# Redesigning a minibinder against a Burkholderia DUF2384 protein

Our starting design is a 94-residue minibinder that rests its first and third helices against a DUF2384 domain-containing protein from Burkholderia.

Target sequence: MIRLEQYYAGDDVWKNFSDLFAKFKDFPEVRDLAKALNGHLDLAYTIYWVAGPTSAQKWISSNVPALDNISPIDCTDDPELIKRLRECLMRMPS

Starting binder: QVKFQDLDLNEFLNIMYEIDEEFEEEAEPVIEEAKENGASEQELEDAMEPVVDRLVEKFIERLIERLGADEEEIRKFGKNMRNYYRRAFEYLLQ

Modelled complex:
Amino acid sequence: MIRLEQYYAGDDVWKNFSDLFAKFKDFPEVRDLAKALNGHLDLAYTIYWVAGPTSAQKWISSNVPALDNISPIDCTDDPELIKRLRECLMRMPS
Amino acid sequence: QVKFQDLDLNEFLNIMYEIDEEFEEEAEPVIEEAKENGASEQELEDAMEPVVDRLVEKFIERLIERLGADEEEIRKFGKNMRNYYRRAFEYLLQ
């Protein structure tokens, strides 16, 4: 089974990717997502766009098979799991 | 315009997981054979490209069939998909 963090493209690639969505950083919904994601604002505004405004809160609490059946929230406590979540998001069409 | 908030995000990730597993299965014997034959870096890249091509096409086809993805829109991300599988191939070479 592929572990996404093993293939992580790197912090520079993540920054370039997530910056595309930084325009959402001041939205109340994004601020709520960031709080739930242990303060990770870049994850919050990226997930807001990827999952959509109405689905993002539910998705971050859902177990995701591609994350090895843990939730996006569960990833925020471990630097390696943060890489897993970042790589997962970067593979989505944008 | 088709956005991922209009598509089932979890089903997208399920398809990605399936393709990732199939990629590992198809890439492994190519890598093993290349290592046994002492393949140059260029020979490895030449052997890798058909595998990457095949898996990206499978990914696109499943996204269209199972998620109703717009073919024109999803093919724009084919380059990104290829880059992911090239990185995965390089990881497996180690």
């Amino acid at each position: 089974m592929i572990r996404l963090e093993q293939y992580y493209a790197g912090d520079d690639v993540w920054k370039n990717f997530s910056d595309l969505f930084a325009k959402f950083k001041d939205f109340p919904e994004v601020r709520d997502l960031a709080k739930a994601l242990n303060g990770h604002l870049d994850l919050a505004y990226t997930i807001y766009w990827v999952a959509g405004p109405t689905s993002a809160q539910k998705w971050i609490s859902s177990n995701v098979p591609a994350l090895d059946n843990i939730s996006p929230i569960d990833c925020t406590d471990d630097p390696e799991l943060i890489k897993r979540l970042r790589e997962c998001l970067m593979r989505m069409p944008s | 315009q088709v956005k991922f908030q209009d598509l089932d995000l979890n089903e997208f990730l399920n398809i990605m997981y399936e393709i990732d597993e199939e990629f590992e299965e198809e890439a492994e014997p190519v890598i093993e054979e290349a290592k046994e034959n002492g393949a140059s870096e260029q020979e490895l890249e030449d052997a890798m490209e058909p595998v990457v091509d095949r898996l990206v096409e499978k990914f696109i086809e499943r996204l269209i069939e199972r998620l109703g993805a717009d073919e024109e829109e999803i093919r724009k991300f084919g380059k990104n998909m290829r880059n992911y599988y090239r990185r995965a191939f390089e990881y497996l070479l180690q």

On binder helix 1, Leu9, Phe12 and Leu13 cover a hydrophobic target patch that includes Trp59, Met92 and Pro93, while Asp20 forms a salt bridge with target Arg91. From helix 3, binder Tyr84, Arg87, Ala88 and Tyr91 gather around target Tyr7.

All the structures and binding outcomes here come from computational prediction, and none has been measured. Each design mutates the best binder so far, called the reference, and is compared with it.

## Design 1: N14Q/D20W/Y91R

Binder Asn14 only grazes target Pro65, Asp20 touches target Ile2 and pairs with Arg91, and Tyr91 lies against target Gln6 and Tyr7. What happens when all three change?

Result: Predicted binding is greatly reduced, and the binder has no reliable placement. Losing both a salt bridge and an aromatic contact could explain this, though the three effects cannot be separated.

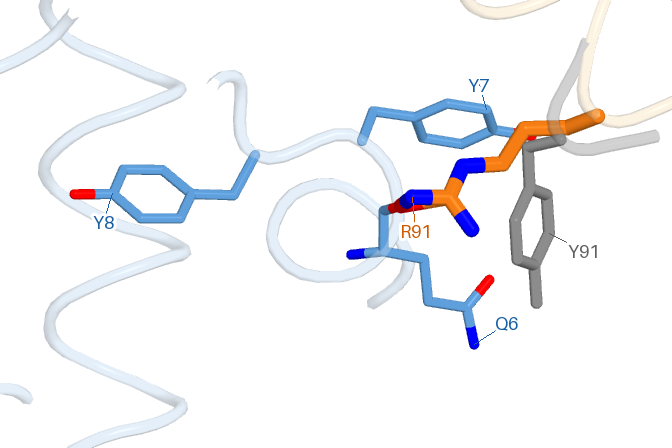
Y91R beside target Gln6, Tyr7 and Tyr8, with the old side chain in gray, the new one in orange and target residues in blue. The close-ups each come from a single predicted structure, whose polar contacts are dashed; only those that persist from model to model count as bonds in the text.

## Design 2: F4W/E24M/R87H

Binder Phe4 rests on target Pro93, and Glu24 hydrogen-bonds to the backbone of target Ile2. Binder Arg87 bonds to the backbone of target Tyr7 and pairs with Glu87. Can tryptophan, methionine and histidine take over?

Result: This design scores below the reference, with its position on the target uncertain. One possible cost is the salt bridge, since histidine is shorter than arginine and mostly neutral.

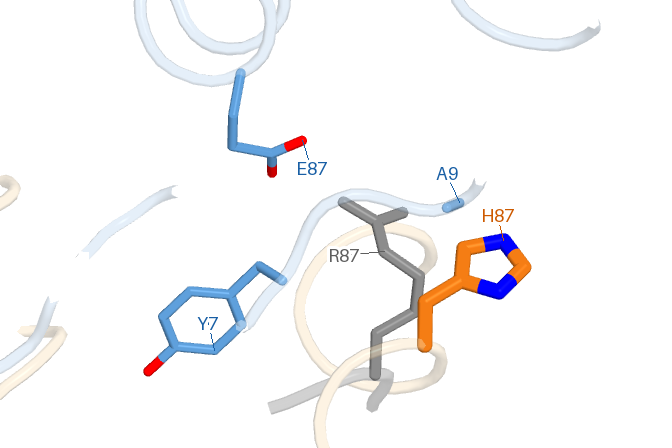
R87H near target Tyr7, Ala9 and Glu87.

## Design 3: L9Y/Y17R/L92E

Binder Leu9 sits among target Ala51, Trp59 and Met92, Tyr17 touches target Met1, and Leu92 brushes target Tyr7. How do more polar side chains fare here?

Result: The mutations are predicted to impair binding, and no clear arrangement emerges. Burying a tyrosine hydroxyl in a greasy patch may be unfavorable, but either new charge could also contribute.

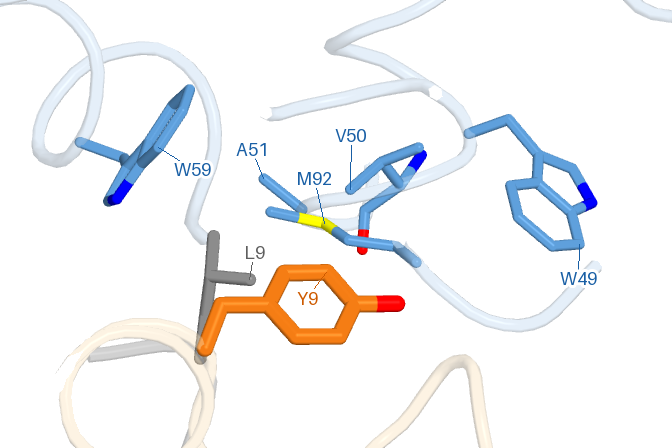
L9Y overlaid on the earlier pose, near target Val50, Ala51, Trp59 and Met92.

## Design 4: E24D/R87F/L92A

Binder Glu24 reaches target Met1 and Ile2, Arg87 pairs with target Glu87, and Leu92 lies at the edge of target Tyr7. What if the arginine becomes aromatic and the other two shrink?

Result: The design scores far below the reference and cannot be placed with confidence. Phenylalanine offers neither arginine's charge nor its side-chain hydrogen bonds, which may be part of the reason.

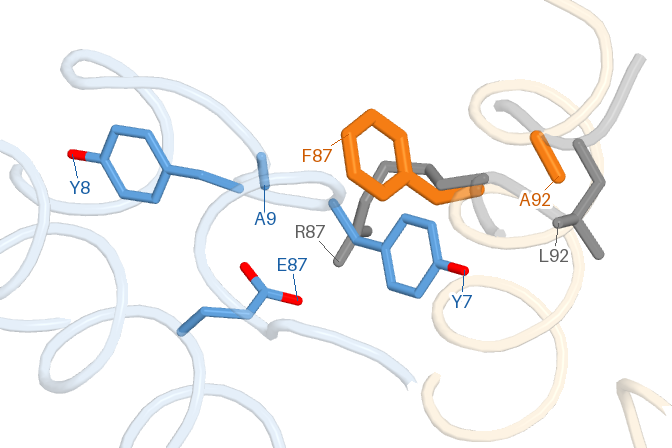
R87F/L92A overlaid on the earlier pose, with target Tyr7, Tyr8, Ala9 and Glu87.

## Design 5: L9F

Binder Leu9 contacts target Ala51, Trp59 and Met92. Does a phenylalanine ring suit the same spot?

Result: Predicted binding is greatly improved, and this becomes the reference. Phe9 keeps those contacts and adds target Val50, suggesting that the larger hydrophobic side chain fills the patch more completely. Elsewhere, binder Tyr91 and Leu92 gain contact with target Ile2 as Asp20 loses it. Tyrosine offered a similar ring in design 3, but came with a hydroxyl and two other mutations.

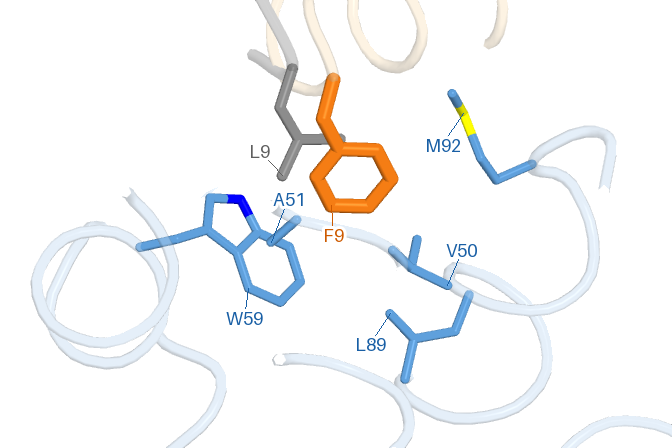
L9F among target Val50, Ala51, Trp59, Leu89 and Met92.

## Design 6: F4W/L7E/L13R

Binder Phe4 and Leu7 touch target Pro93 and Met92 respectively, while Leu13 meets target Trp59 and Cys88. How does this surface respond to a larger ring and two charges?

Result: A large loss of binding is predicted, with no dependable pose. Placing charges against nonpolar target residues is a likely cause, because charged groups are costly to remove from water.

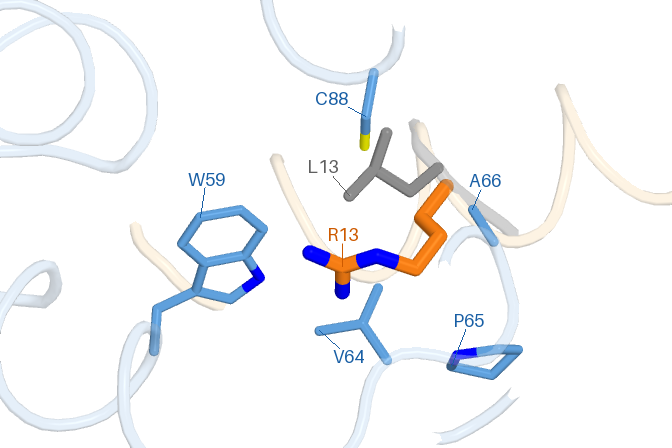
L13R overlaid on the earlier pose, near target Trp59, Ala66 and Cys88.

## Design 7: D20V/F77H/Y91L

Binder Asp20 pairs with target Arg91, Phe77 leans on target Met92 and Pro93, and Tyr91 touches target Ile2 and hydrogen-bonds to Gln6. What do valine, histidine and leucine do in their places?

Result: Predicted binding falls sharply, and the complex is poorly defined. As in design 1, the Asp20 salt bridge is removed, making it a suspect, although neither design isolates it.

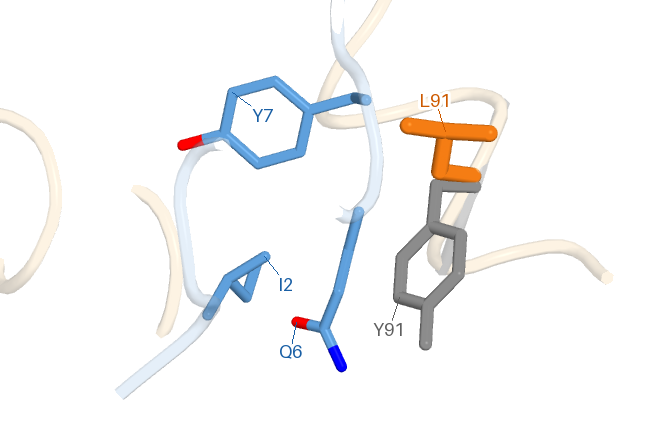
Y91L overlaid on the earlier pose, beside target Ile2, Gln6 and Tyr7.

## Design 8: L7F/F12L/R87V

Binder Leu7 touches target Met92, Phe12 spans target Arg91 to Pro93, and Arg87 contacts target Tyr7, Ala9 and Glu87. What comes of swapping the leucine and phenylalanine and replacing the arginine with valine?

Result: The trio is predicted to impair binding severely, leaving the pose unresolved. Every replacement of Arg87 so far accompanies a decline, which hints that it matters, though other mutations are always present.

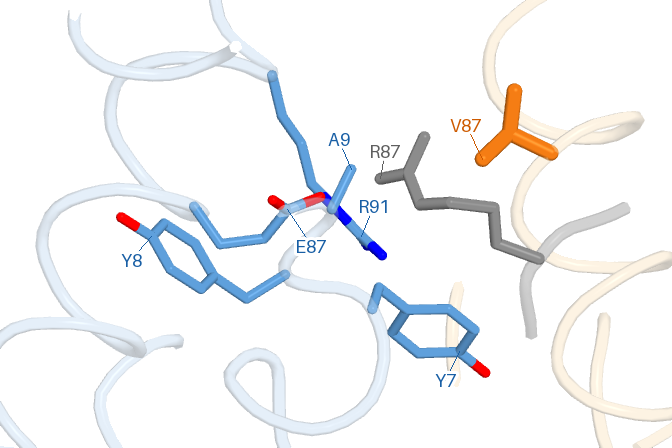
R87V near target Tyr7, Ala9, Glu87 and Arg91.

## Design 9: E21I

Binder Glu21 lies against target Met1. Is hydrophobic isoleucine a suitable partner for that methionine?

Result: It scores below the reference. Ile21 makes no lasting target contact, and binder Tyr17 trades target Met1 for Ala66. Isoleucine branches close to the backbone, so its shape may suit this helical position poorly.

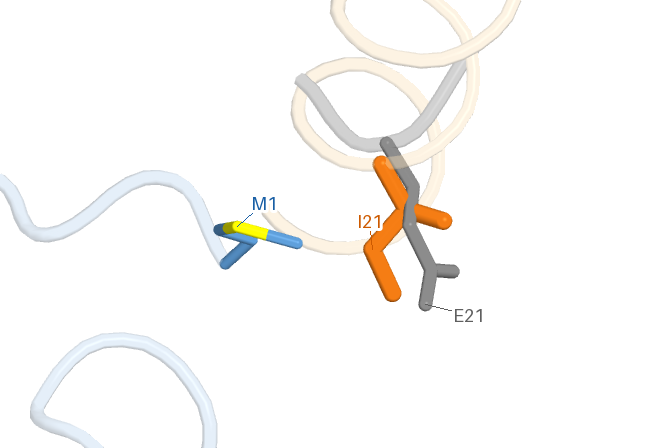
E21I beside target Met1.

## Design 10: Q5R/R86K/A88M

Binder Gln5 touches target Trp49, Arg86 has no consistent target partner, and little Ala88 faces target Tyr7. What follows from arginine, lysine and methionine at these sites?

Result: Predicted binding is improved, and all three mutations join the reference. Arg5 still meets target Trp49 and Met88 meets Tyr7, while Lys86 stays clear. Binder Tyr17 also moves onto target Ile2 and Ala66. Longer side chains may cover the two aromatic rings better, but no single mutation can take the credit.

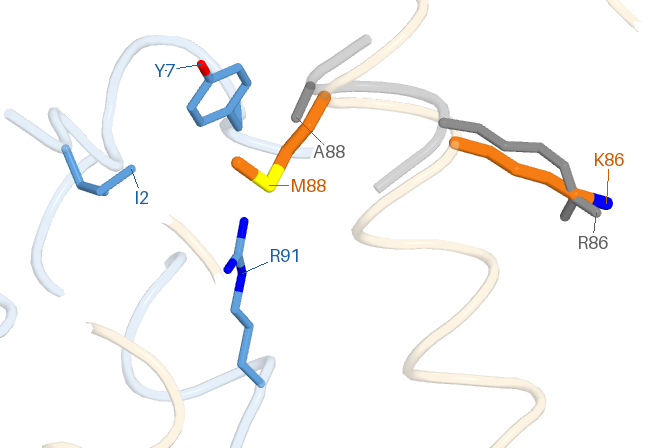
A88M/R86K with target Ile2, Tyr7 and Arg91.

## Design 11: N10I/E24M/Y84E

Binder Asn10, Glu24 and Tyr84 hydrogen-bond to target Trp59, Tyr7 and the Met90 backbone, respectively. What happens when all three partners are replaced?

Result: The design scores far below the reference, and the binder shifts. Ile10 and Met24 lose steady contact, while Glu84 lands by target Phe24, Tyr48 and Trp49. The old hydrogen bonds may help hold the binder in register.

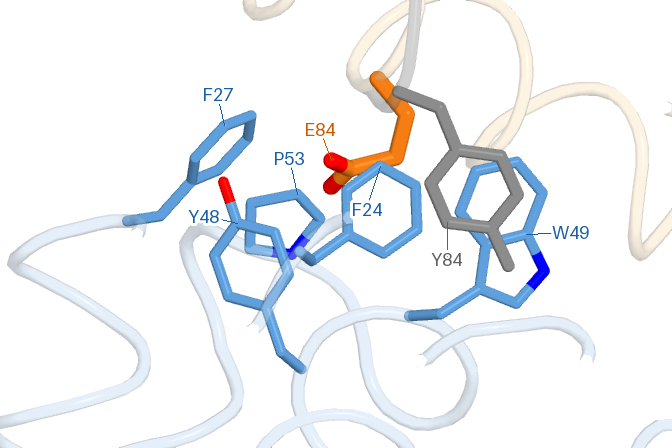
Y84E near target Phe24, Tyr48 and Trp49, with the old binder overlaid on the new pose.

## Design 12: Y91V

Binder Tyr91 now rests against target Gln6 and Tyr7. How does a much smaller valine compare?

Result: The mutation is predicted to improve binding and is carried forward. Val91 keeps target Tyr7 and releases Gln6, while binder Leu92 gains contact with Tyr7. A compact side chain may let this end of helix 3 settle more comfortably on the ring.

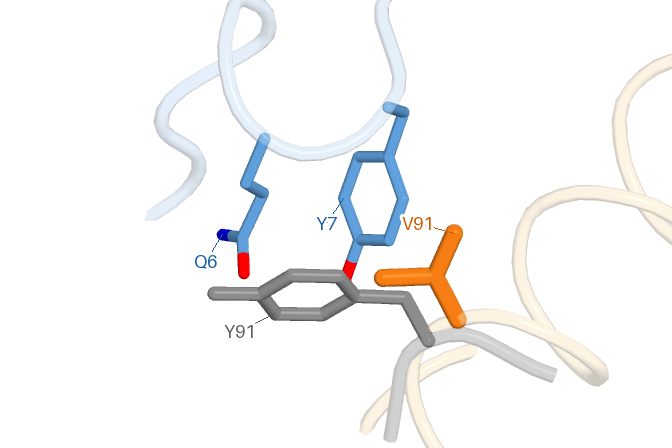
Y91V beside target Gln6 and Tyr7.

## Design 13: F9L/F12Y/M88P

Binder Phe9 fills the patch around target Val50 and Trp59, Phe12 covers target Met92 and Pro93, and Met88 touches target Tyr7. What is the effect of restoring leucine while adding a hydroxyl and a proline?

Result: Predicted binding is greatly reduced. Leu9 loses target Val50, although Tyr12 bonds to the target Arg91 backbone and Pro88 still meets Tyr7. Undoing L9F probably accounts for some of the drop, and proline may also strain helix 3.

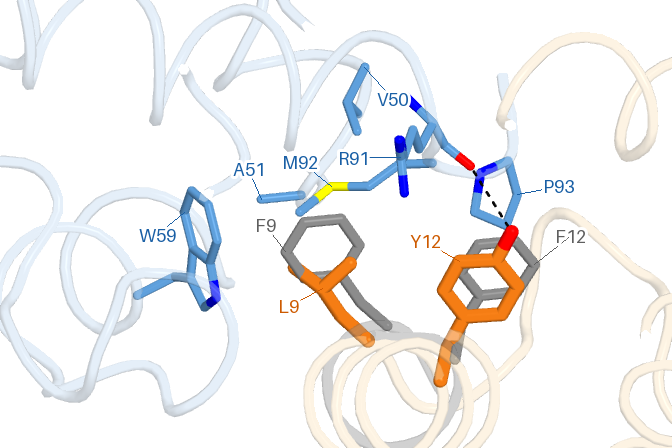
F9L/F12Y with target Val50, Trp59, Arg91, Met92 and Pro93.

## Design 14: F12K/L92I

Binder Phe12 contacts target Met92 and Pro93, and Leu92 contacts target Tyr7. Can lysine and isoleucine fill these roles?

Result: The pair scores below the reference. Ile92 retains target Tyr7, but Lys12 holds only Met92. Losing the ring over target Pro93 may be the cost, even though binder Met16 now reaches that residue.

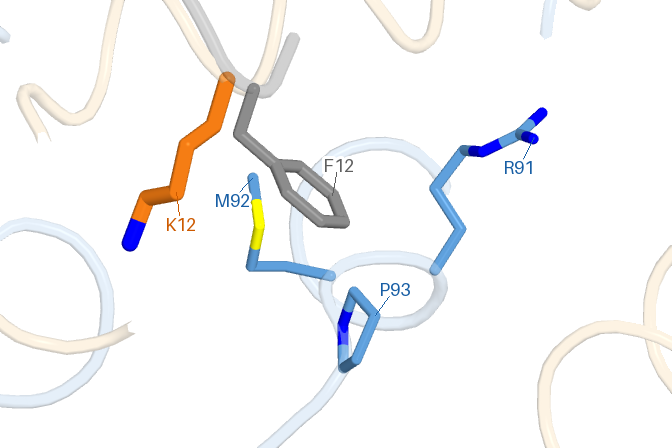
F12K beside target Arg91, Met92 and Pro93.

## Design 15: F12K/M16L/N80F

Binder Phe12 lies on target Met92 and Pro93, Met16 touches target Arg91, and Asn80 has no stable contact. How does the same lysine fare with different companions?

Result: This combination scores above the reference and replaces it. Lys12 again touches only target Met92, but Leu16 and Phe80 each cover target Arg91, Met92 and Pro93. Given design 14, the gain probably comes from one or both companions, with Phe80 perhaps making up for the missing ring.

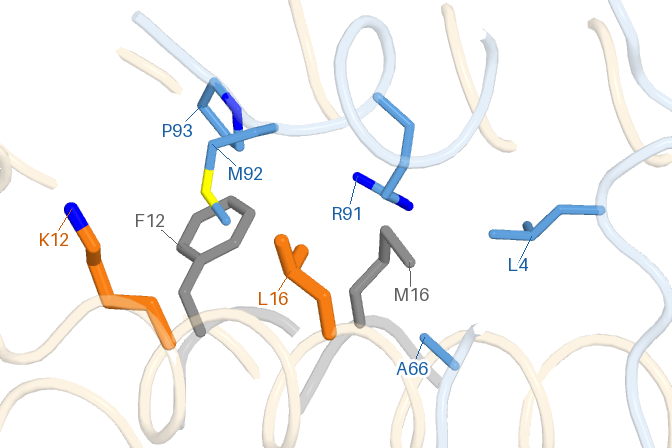
M16L/F12K near target Leu4, Ala66, Arg91, Met92 and Pro93.

## Design 16: E21L

Binder Glu21 now touches target Ile2. What does leucine make of this position?

Result: Predicted binding is essentially unchanged, so the reference keeps Glu21. Leu21 reaches both target Met1 and Ile2. Its shape may fit better than the isoleucine of design 9, but extra contact at the target's tip brings no evident benefit.

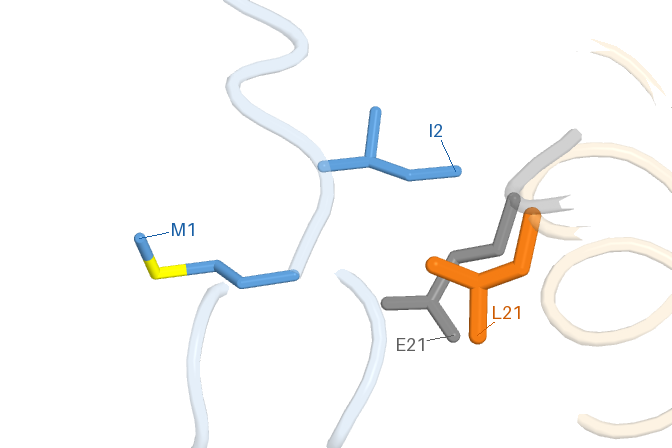
E21L beside target Met1 and Ile2.

## Design 17: L16P/L92K

Binder Leu16 spans target Arg91 to Pro93, and Leu92 rests on target Tyr7. What happens with a proline in helix 1 and a lysine near the binder's end?

Result: Predicted binding is improved, and both mutations are kept. Pro16 touches only target Arg91, and Lys92 merely skims target Gln6 and Tyr7. Elsewhere, binder Phe9 gains target Leu89, Tyr17 bonds to the target Ile2 backbone, and Phe23 reaches target Tyr7, while some other contacts disappear. Proline usually disrupts helices and might reposition this one usefully, but the contacts do not clearly explain the gain.

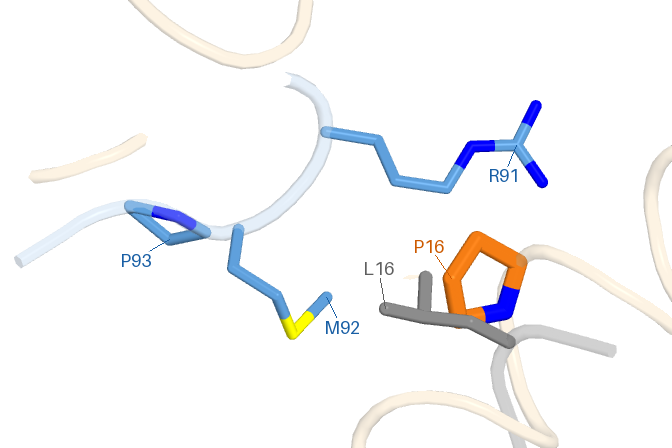
L16P beside target Arg91, Met92 and Pro93.

## Design 18: F77K

Binder Phe77 sits against target Pro93. Does it matter if lysine replaces the ring?

Result: The design scores about level with the reference, which keeps Phe77. Lys77 still touches target Pro93 and adds a hydrogen bond to the Ser94 backbone. Its long carbon chain and new bond may compensate for the ring.

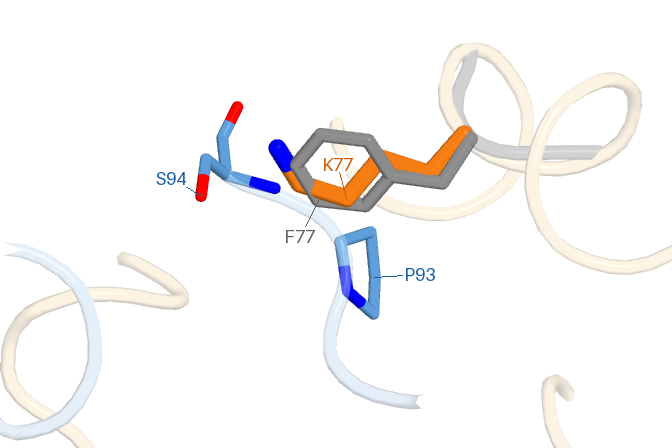
F77K beside target Pro93 and Ser94.

## Design 19: N10V/E24Y

Binder Asn10 hydrogen-bonds to target Trp59, and Glu24 to target Tyr7. Can valine and tyrosine stand in?

Result: The pair is predicted to impair binding heavily, and no trustworthy pose emerges. Design 11 changed both positions too, which suggests that at least one of these polar residues is important.

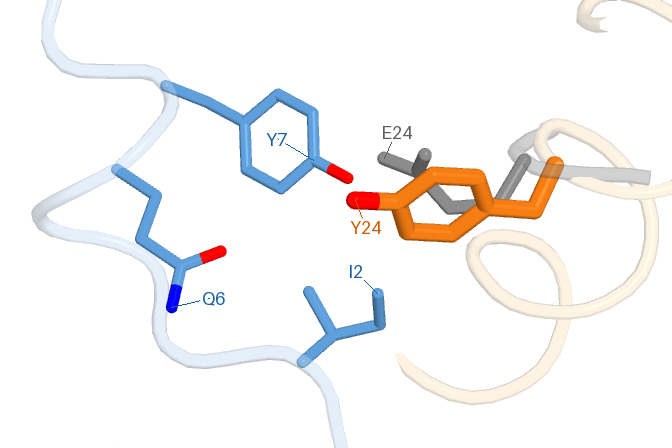
E24Y near target Ile2, Gln6 and Tyr7.

## The final binder

Design 17 is the best overall, carrying Q5R/L9F/F12K/M16P/N80F/R86K/A88M/Y91V/L92K. It scores far above the starting design, and its interface is predicted with confidence.

Final sequence: QVKFRDLDFNEKLNIPYEIDEEFEEEAEPVIEEAKENGASEQELEDAMEPVVDRLVEKFIERLIERLGADEEEIRKFGKFMRNYYKRMFEVKLQ

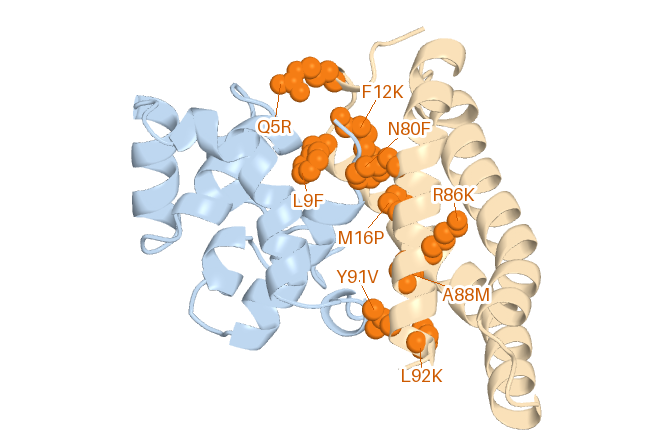
The final complex, with the target in pale blue, the binder in pale orange and side chains that differ from the start as orange spheres.

## What this target wants

The predictions favor hydrophobic cover around target Trp59, Met92 and Pro93. Phenylalanine at binder position 9 has the clearest support, with Leu13 beside it and Phe80 across target Arg91 to Pro93. Around target Tyr7, they favor a compact valine at binder position 91, with Met88 sharing the ring.

They also favor keeping the binder's polar residues: Asn10 for target Trp59, Asp20 for Arg91, Glu24 for Tyr7, and Tyr84 for Glu87 and Arg91. Binder Arg87 looks worth retaining too, although it ends up against target Ala9 and Val13 without its original salt bridge. The evidence for these residues comes from combined mutations, as does that for Lys12 and Pro16, which may work only in this context.

Binder position 77 tolerates lysine, and position 21 tolerates leucine. The predictions argue against isoleucine at 21, charges at 7 and 13, shrinking Phe9, or giving up several hydrogen bonds at once.